Researcher: What surface does this nanobody cover on its target, the ANR family transcriptional regulator from Serratia?

Target sequence: MKKEWDHSDSGEVSAALQVLLTQPTQREQYQALSRSAAILERGKNYVAASQQWLAASSLATASVDRHWCEARAHLCDRRVGLSDNTK

Starting nanobody: EVQLLESGGGEVQPGGSLRLSCAASGFTFSDYDMSWYRQAPGKQREWVSVIDTDGIRARAESVKGRFTISRDNAKNTLYLQMSSLRAEDTAVYYCARAEDEDDGTGVTSWGQGTLVTVKP

Predicted complex (target, then binder):
């Protein structure tokens, strides 16, 4: 079980490990952004959701996933436009 | 079992119109966002349009003003009305059920496709 890291034995090695542990992979970043976007959308925060879907799109490695994120962003934009309609 | 059956494809002249249909079964159609995708020969499959469960619609910029997605929940059917067709619209068109997966997987269910050919 890797519960604890040796934080005290070498400052240079420990610092390098901490940077690595806080630097998610592109796939991890994509999954975090798409999950965040979905949560924002379900909560009806469509402005933030659209921005988050576009951020996820830029990190997607598969074209299907990129297009999916773009489609969701467009849906969110439509809902913002409907909300801002004062007519 | 989820089934999506596209129809309505064919050959048309530039500027022509077609209406694609997708008959859905094996799931509660009204509970899912639905999409159209297309794949031209030698290219990756690309999104065309989406309609959510409330009927809010979005579309790719390349088809804005020319394609309209719609759904009839009583008939479990998704539609794509295509107009002002161009040669670059030639592709196999796929109906897709949108998934709400937290891992970023948005589409896992596809139809077999219907071919649209716009002849010069």
């Amino acid at each position: 079980m890797k519960k604890e890291w040796d934080h005290s034995d070498s400052g240079e090695v420990s610092a390098a490990l901490q940077v690595l542990l806080t630097q998610p992979t592109q796939r991890e970043q994509y999954q975090a952004l798409s999950r965040s976007a979905a949560i924002l959308e379900r909560g009806k925060n469509y402005v933030a959701a659209s921005q988050q879907w576009l951020a996820a799109s830029s990190l997607a490695t598969a074209s299907v996933d990129r297009h999916w994120c773009e489609a969701r962003a467009h849906l969110c934009d439509r809902r913002v436009g409907l909300s801002d309609n004062t007519k | 079992e989820v089934q999506l059956l596209e129809s309505g494809g064919g050959e048309v002249q530039p500027g022509g119109s077609l209406r694609l249909s997708c008959a859905a079964s094996g799931f509660t159609f009204s509970d899912y966002d639905m999409s159209w995708y297309r794949q031209a020969p030698g290219k990756q499959r690309e999104w065309v349009s989406v309609i959510d469960t409330d009927g809010i619609r979005a579309r790719a910029e390349s088809v804005k003003g020319r394609f309209t997605i719609s759904r009839d929940n009583a008939k479990n059917t998704l539609y794509l009305q295509m107009s002002s067709l161009r040669a670059e619209d030639t592709a196999v068109y796929y109906c897709a059920r949108a998934e709400d997966e937290d891992d970023g997987t948005g589409v896992t269910s596809w139809g077999q496709g219907t071919l649209v050919t716009v002849k010069p």

Modeller: It covers a helical face where W68, A71 and L75 lie among arginines, including R42, R72 and R79. The structures and the effect of every substitution are inferred from computer predictions, with nothing measured. Numbering runs sequentially along each chain, without an antibody scheme. Each round is compared with the template, meaning the best design so far.

Researcher: In the computational model, does A98D in CDR3 tighten or loosen the complex?

Modeller: It tightens it greatly, and A98D enters the template. Alanine rests against target W68, whereas aspartate forms a salt bridge with target R72. That charge pairing appears to outweigh losses elsewhere, including the bridge from binder D54 to target R79.

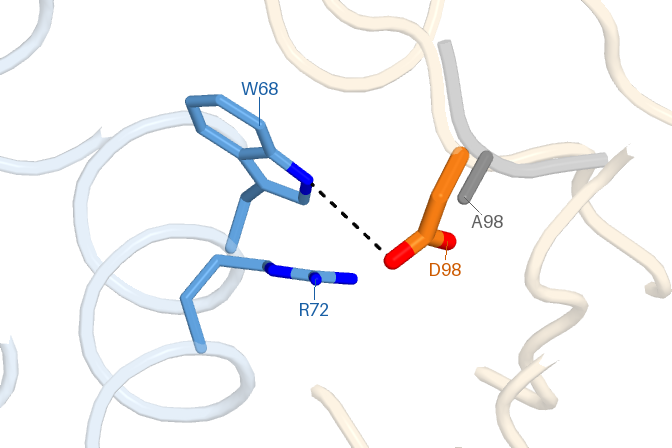
A98D beside target W68 and R72, with the old side chain gray, the new one orange and target residues blue. In every panel, a dashed line is a polar contact in that particular model; the text counts only contacts that most of the models share.

Researcher: Verdict on I56Y, in CDR2?

Modeller: Strongly detrimental in the prediction, so I56 stays. Isoleucine lies against target R79 and L82. The tyrosine variant cannot be placed reliably on the target, so contacts offer no explanation.

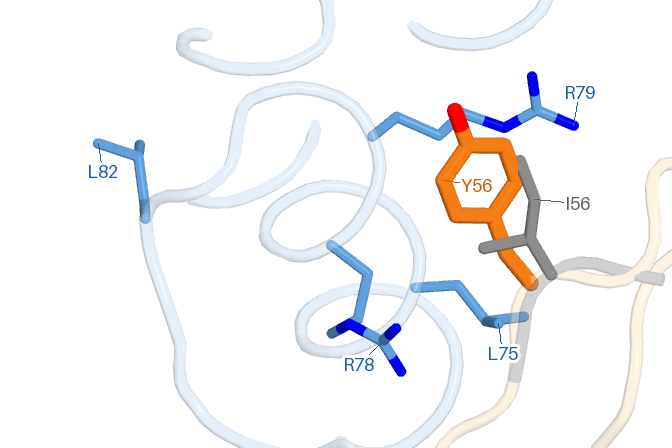
I56Y with target L75, R78, R79 and L82.

Researcher: Is D103Y in CDR3 bad news for binding?

Modeller: Yes, predicted binding suffers, and D103 stays. Its backbone hydrogen-bonds to target R27 and Q31. Tyrosine instead leans on target R35 and A38, while binder G104 loses its backbone bond to target Y30. The new packing probably fails to repay the lost bonds.

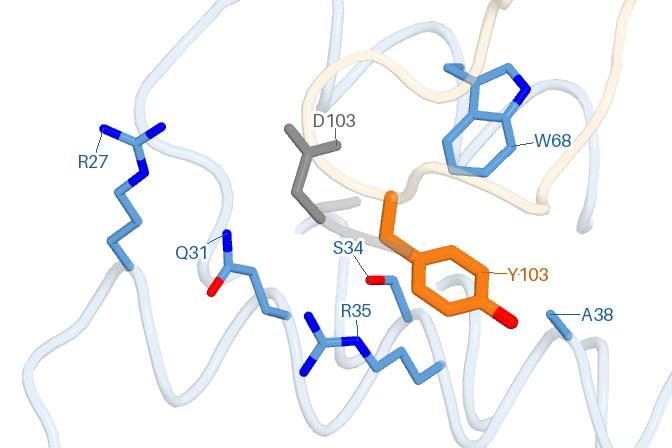
D103Y among target R27, Q31, R35 and A38.

Researcher: Does D98S tighten or loosen the modelled complex?

Modeller: It loosens it, so the template keeps D98. Serine gives up the salt bridge to target R72 and only grazes W68. CDR2 gains contacts, but aspartate beats both serine and alanine here, which suggests that the negative charge matters.

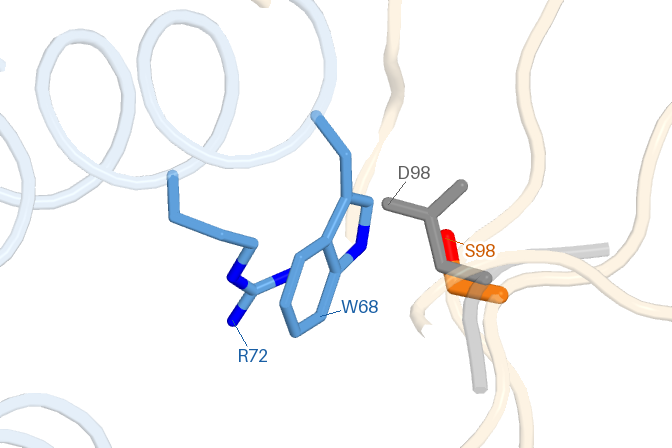
D98S beside target W68 and R72.

Researcher: What is the verdict on T105V, in CDR3?

Modeller: Detrimental, as computed, and T105 stays. Threonine brushes target R27 and D65, while valine brushes W68. Backbone hydrogen bonds from binder D103 and G104 to target Q31 and Y30 disappear. Since the side chains are similar in size, threonine's hydroxyl may help support the loop's shape.

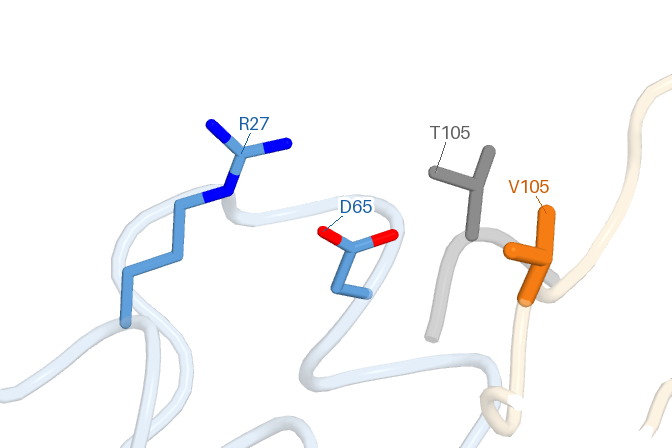
T105V near target R27 and D65.

Researcher: Frankly, is D100L in CDR3 bad news?

Modeller: No, good news: predicted binding rises, and D100L joins the template. Going into this round, the aspartate has no stable partner. Leucine nestles against target A38, E41, R42 and W53, and its backbone hydrogen-bonds to R42. Binder D102 also gains a salt bridge with R42. The tryptophan ring and the carbon stretches of the charged side chains plausibly suit a nonpolar residue.

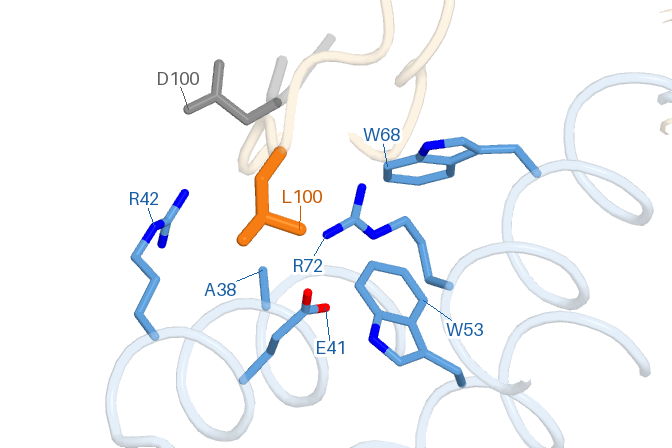
D100L among target A38, E41, R42 and W53.

Researcher: With L100 in place, does I56Y tighten or loosen the computed complex?

Modeller: It loosens it sharply, and I56 remains. Tyrosine keeps contact with target R79 but exchanges L82 for R78 and K87. Binder D54 regains its bridge to R79, yet binder D98 loses its bonds to target W68 and R72. The bulky ring may shift the nanobody enough to disturb CDR3.

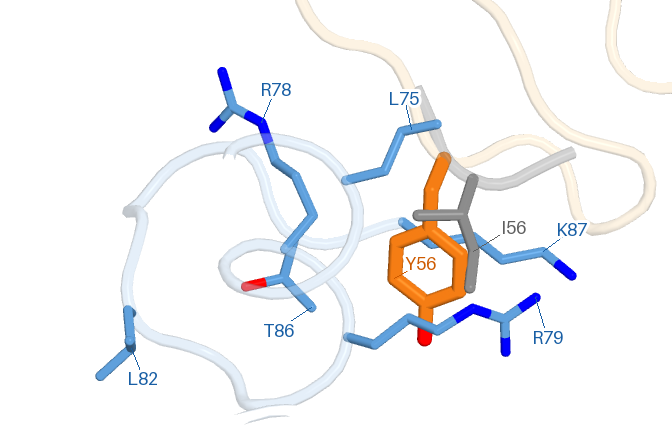
I56Y with target R78, R79, L82 and K87.

Researcher: Your verdict on D33Y, in CDR1?

Modeller: Predicted to be highly detrimental, so D33 stays. Tyrosine hydrogen-bonds to target E41 and R79 and lies against R72 and L75, but it sacrifices aspartate's salt bridge with R72. Binder L100 and D102 also lose their bonds to target R42. A compact acid seems to serve R72 much better than a large neutral ring.

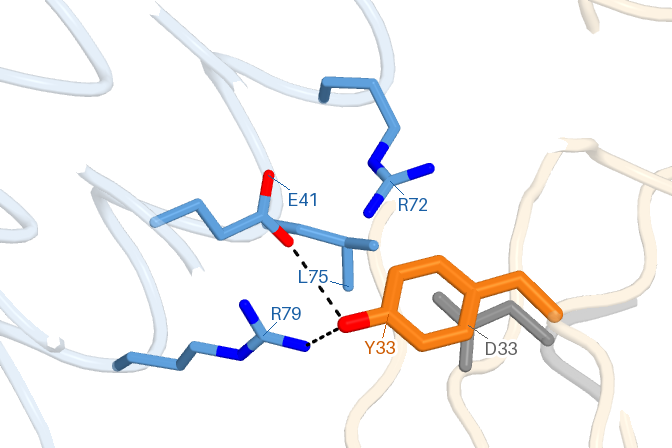
D33Y among target E41, R72, L75 and R79.

Researcher: Is D103E bad news for binding?

Modeller: Yes, binding is expected to suffer, and the template keeps D103. Aspartate's backbone bonds to target Q31, whereas glutamate finds no lasting contact, and binder L100 loses its backbone bond to target R42. The charge is unchanged, so this result and D103Y together suggest that the loop prefers a short side chain here.

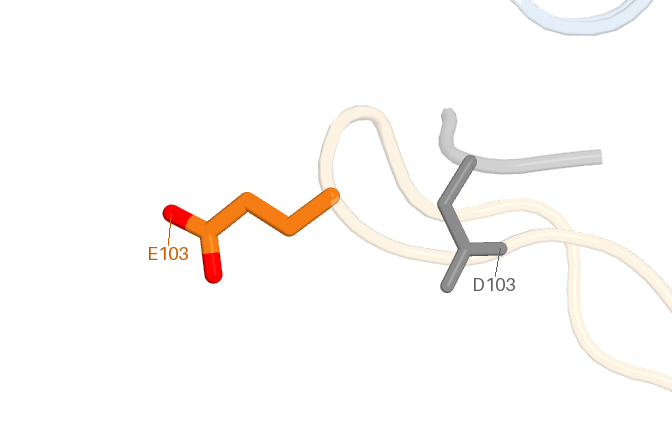
D103E, with the old binder laid onto the new pose and no target residue near enough to draw.

Researcher: In the model, does R57Y in CDR2 tighten or loosen the complex?

Modeller: Neither; the modelled complex is about as favorable as before, and R57 stays. Both residues hydrogen-bond to target R78 through the backbone, which may be why the side chain matters little. An added contact between binder V50 and target A71 brings no evident benefit.

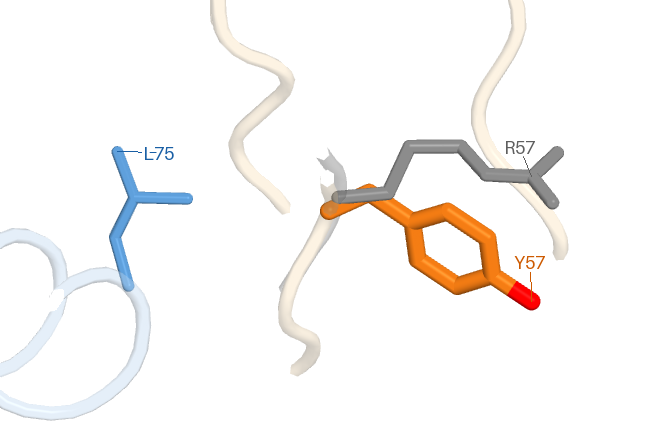
R57Y near target L75.

Researcher: Verdict on V107I, in CDR3?

Modeller: Beneficial, by prediction, and V107I is carried forward. In the template, valine only just reaches target W68, while isoleucine settles against it. With no other contacts changing, the likely reason is that the extra carbon improves nonpolar packing on the ring.

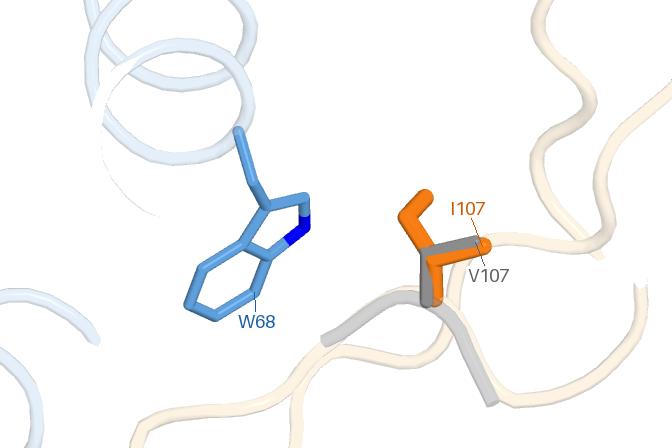
V107I beside target W68.

Researcher: Plainly put, is G106K, next door, bad news?

Modeller: Yes, computed binding suffers badly, so G106 stays. Glycine skims target W68, and lysine makes fuller contact. However, binder D98 loses its hydrogen bond to W68, and the binder's framework residues R45 and W47 lose backbone bonds to target S63 and H67. Making room for lysine may unseat the nanobody.

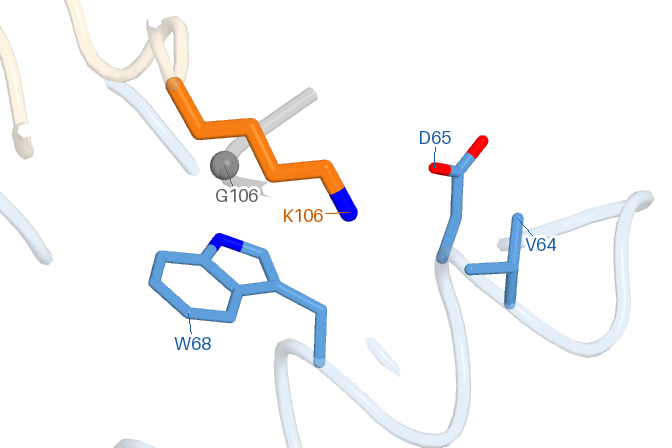
G106K with target V64, D65 and W68.

Researcher: Does I107Y make the predicted complex tighter or looser?

Modeller: Much looser, and I107 is retained. Isoleucine sits against target W68, but tyrosine holds no consistent contact. Binder L100 and G104 now engage W68, while the hydrogen bonds from binder R45, W47 and D98 are lost. The ring is probably too large for the space that isoleucine fills.

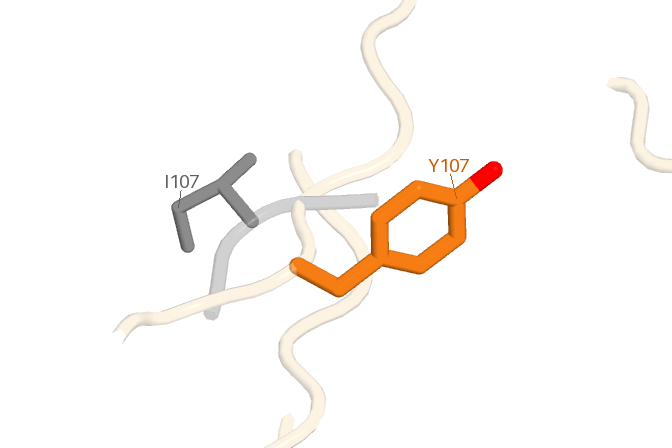
I107Y, with the old binder superimposed on the new pose and no target residue close enough to show.

Researcher: And the verdict on G106S?

Modeller: Severely detrimental in the model, so glycine remains. Where glycine scarcely meets target W68, serine both presses against it and hydrogen-bonds to it, and binder D102 gains a backbone bond to target R35. These gains do not explain the result. The loop may need a backbone shape that glycine adopts more easily.

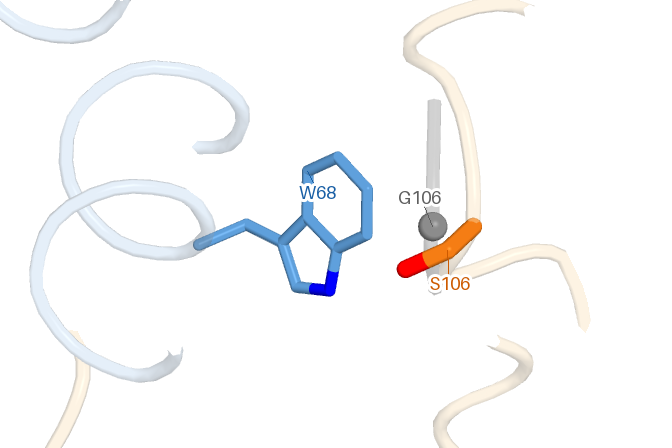
G106S beside target W68.

Researcher: Is reversing a charge with R57D bad news?

Modeller: No, it's neutral news: predicted binding is about the same, and R57 stays. In this template, arginine has only glancing contact with target L75 and R78. Aspartate makes a salt bridge and a backbone hydrogen bond with R78, while binder R45 loses its bond to target S63. These changes may offset each other, or the new bridge may simply be worth little.

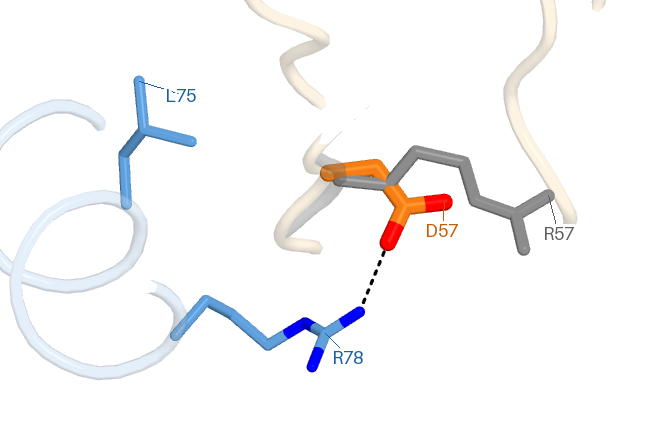
R57D with target L75 and R78.

Researcher: Does G106M tighten or loosen the modelled complex?

Modeller: It loosens it greatly, leaving the template unchanged. Methionine makes more contact with target W68 than glycine does, but binder Q44 and R45 lose interactions with target S63, and binder W47 loses its backbone bond to target H67. Charged, small polar and nonpolar replacements all fare poorly, which points to a need for glycine's size or flexibility.

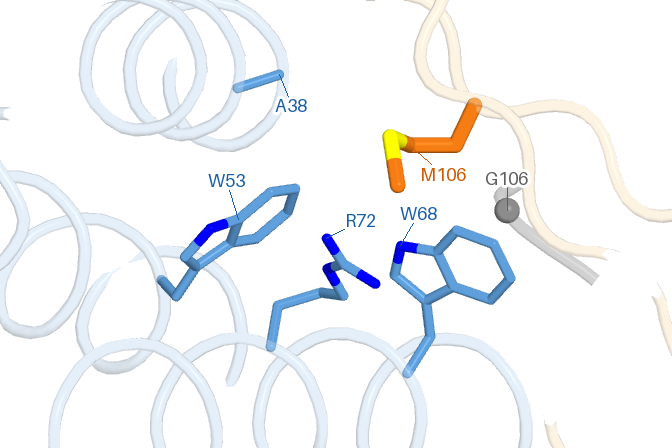
G106M among target A38, W53, W68 and R72.

Researcher: Which design ranks highest overall?

Modeller: The one with A98D+D100L+V107I. It is predicted to bind far better than the starting nanobody, and its interface is modelled with confidence.

Final sequence: EVQLLESGGGEVQPGGSLRLSCAASGFTFSDYDMSWYRQAPGKQREWVSVIDTDGIRARAESVKGRFTISRDNAKNTLYLQMSSLRAEDTAVYYCARDELEDDGTGITSWGQGTLVTVKP

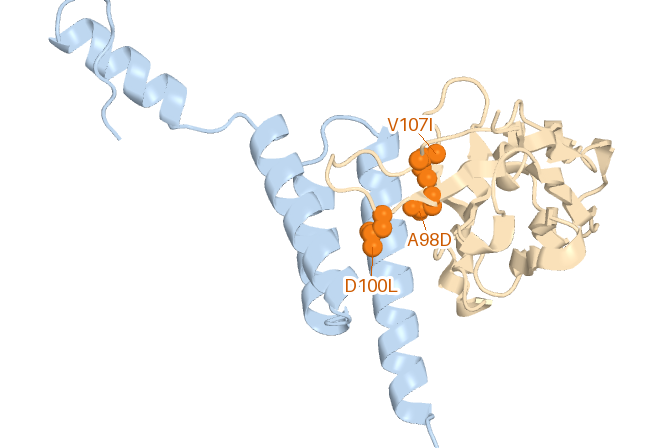
The whole final complex, with the target pale blue, the binder pale orange and the side chains of A98D+D100L+V107I as orange spheres.

Researcher: So what does this target want from a binder?

Modeller: The predictions favor aspartates at binder positions 33 and 98, both paired with target R72. They also favor branched nonpolar side chains: I56 against target R79 and L82, L100 against target E41, W53 and R72, and I107 against target W68.

Binder D52 and D102 bridge to target R79 and R42, while binder W47, V50 and A58 cover the target helix from H67 to L75, though no substitution probes those binder positions. Position 57 tolerates arginine, tyrosine or aspartate.

In the rest of CDR3, the predictions favor keeping D103, T105 and especially G106, despite their light contacts. They argue against tyrosine at 33, 56, 103 or 107, and against adding a side chain at 106, even one that makes more contact with the target.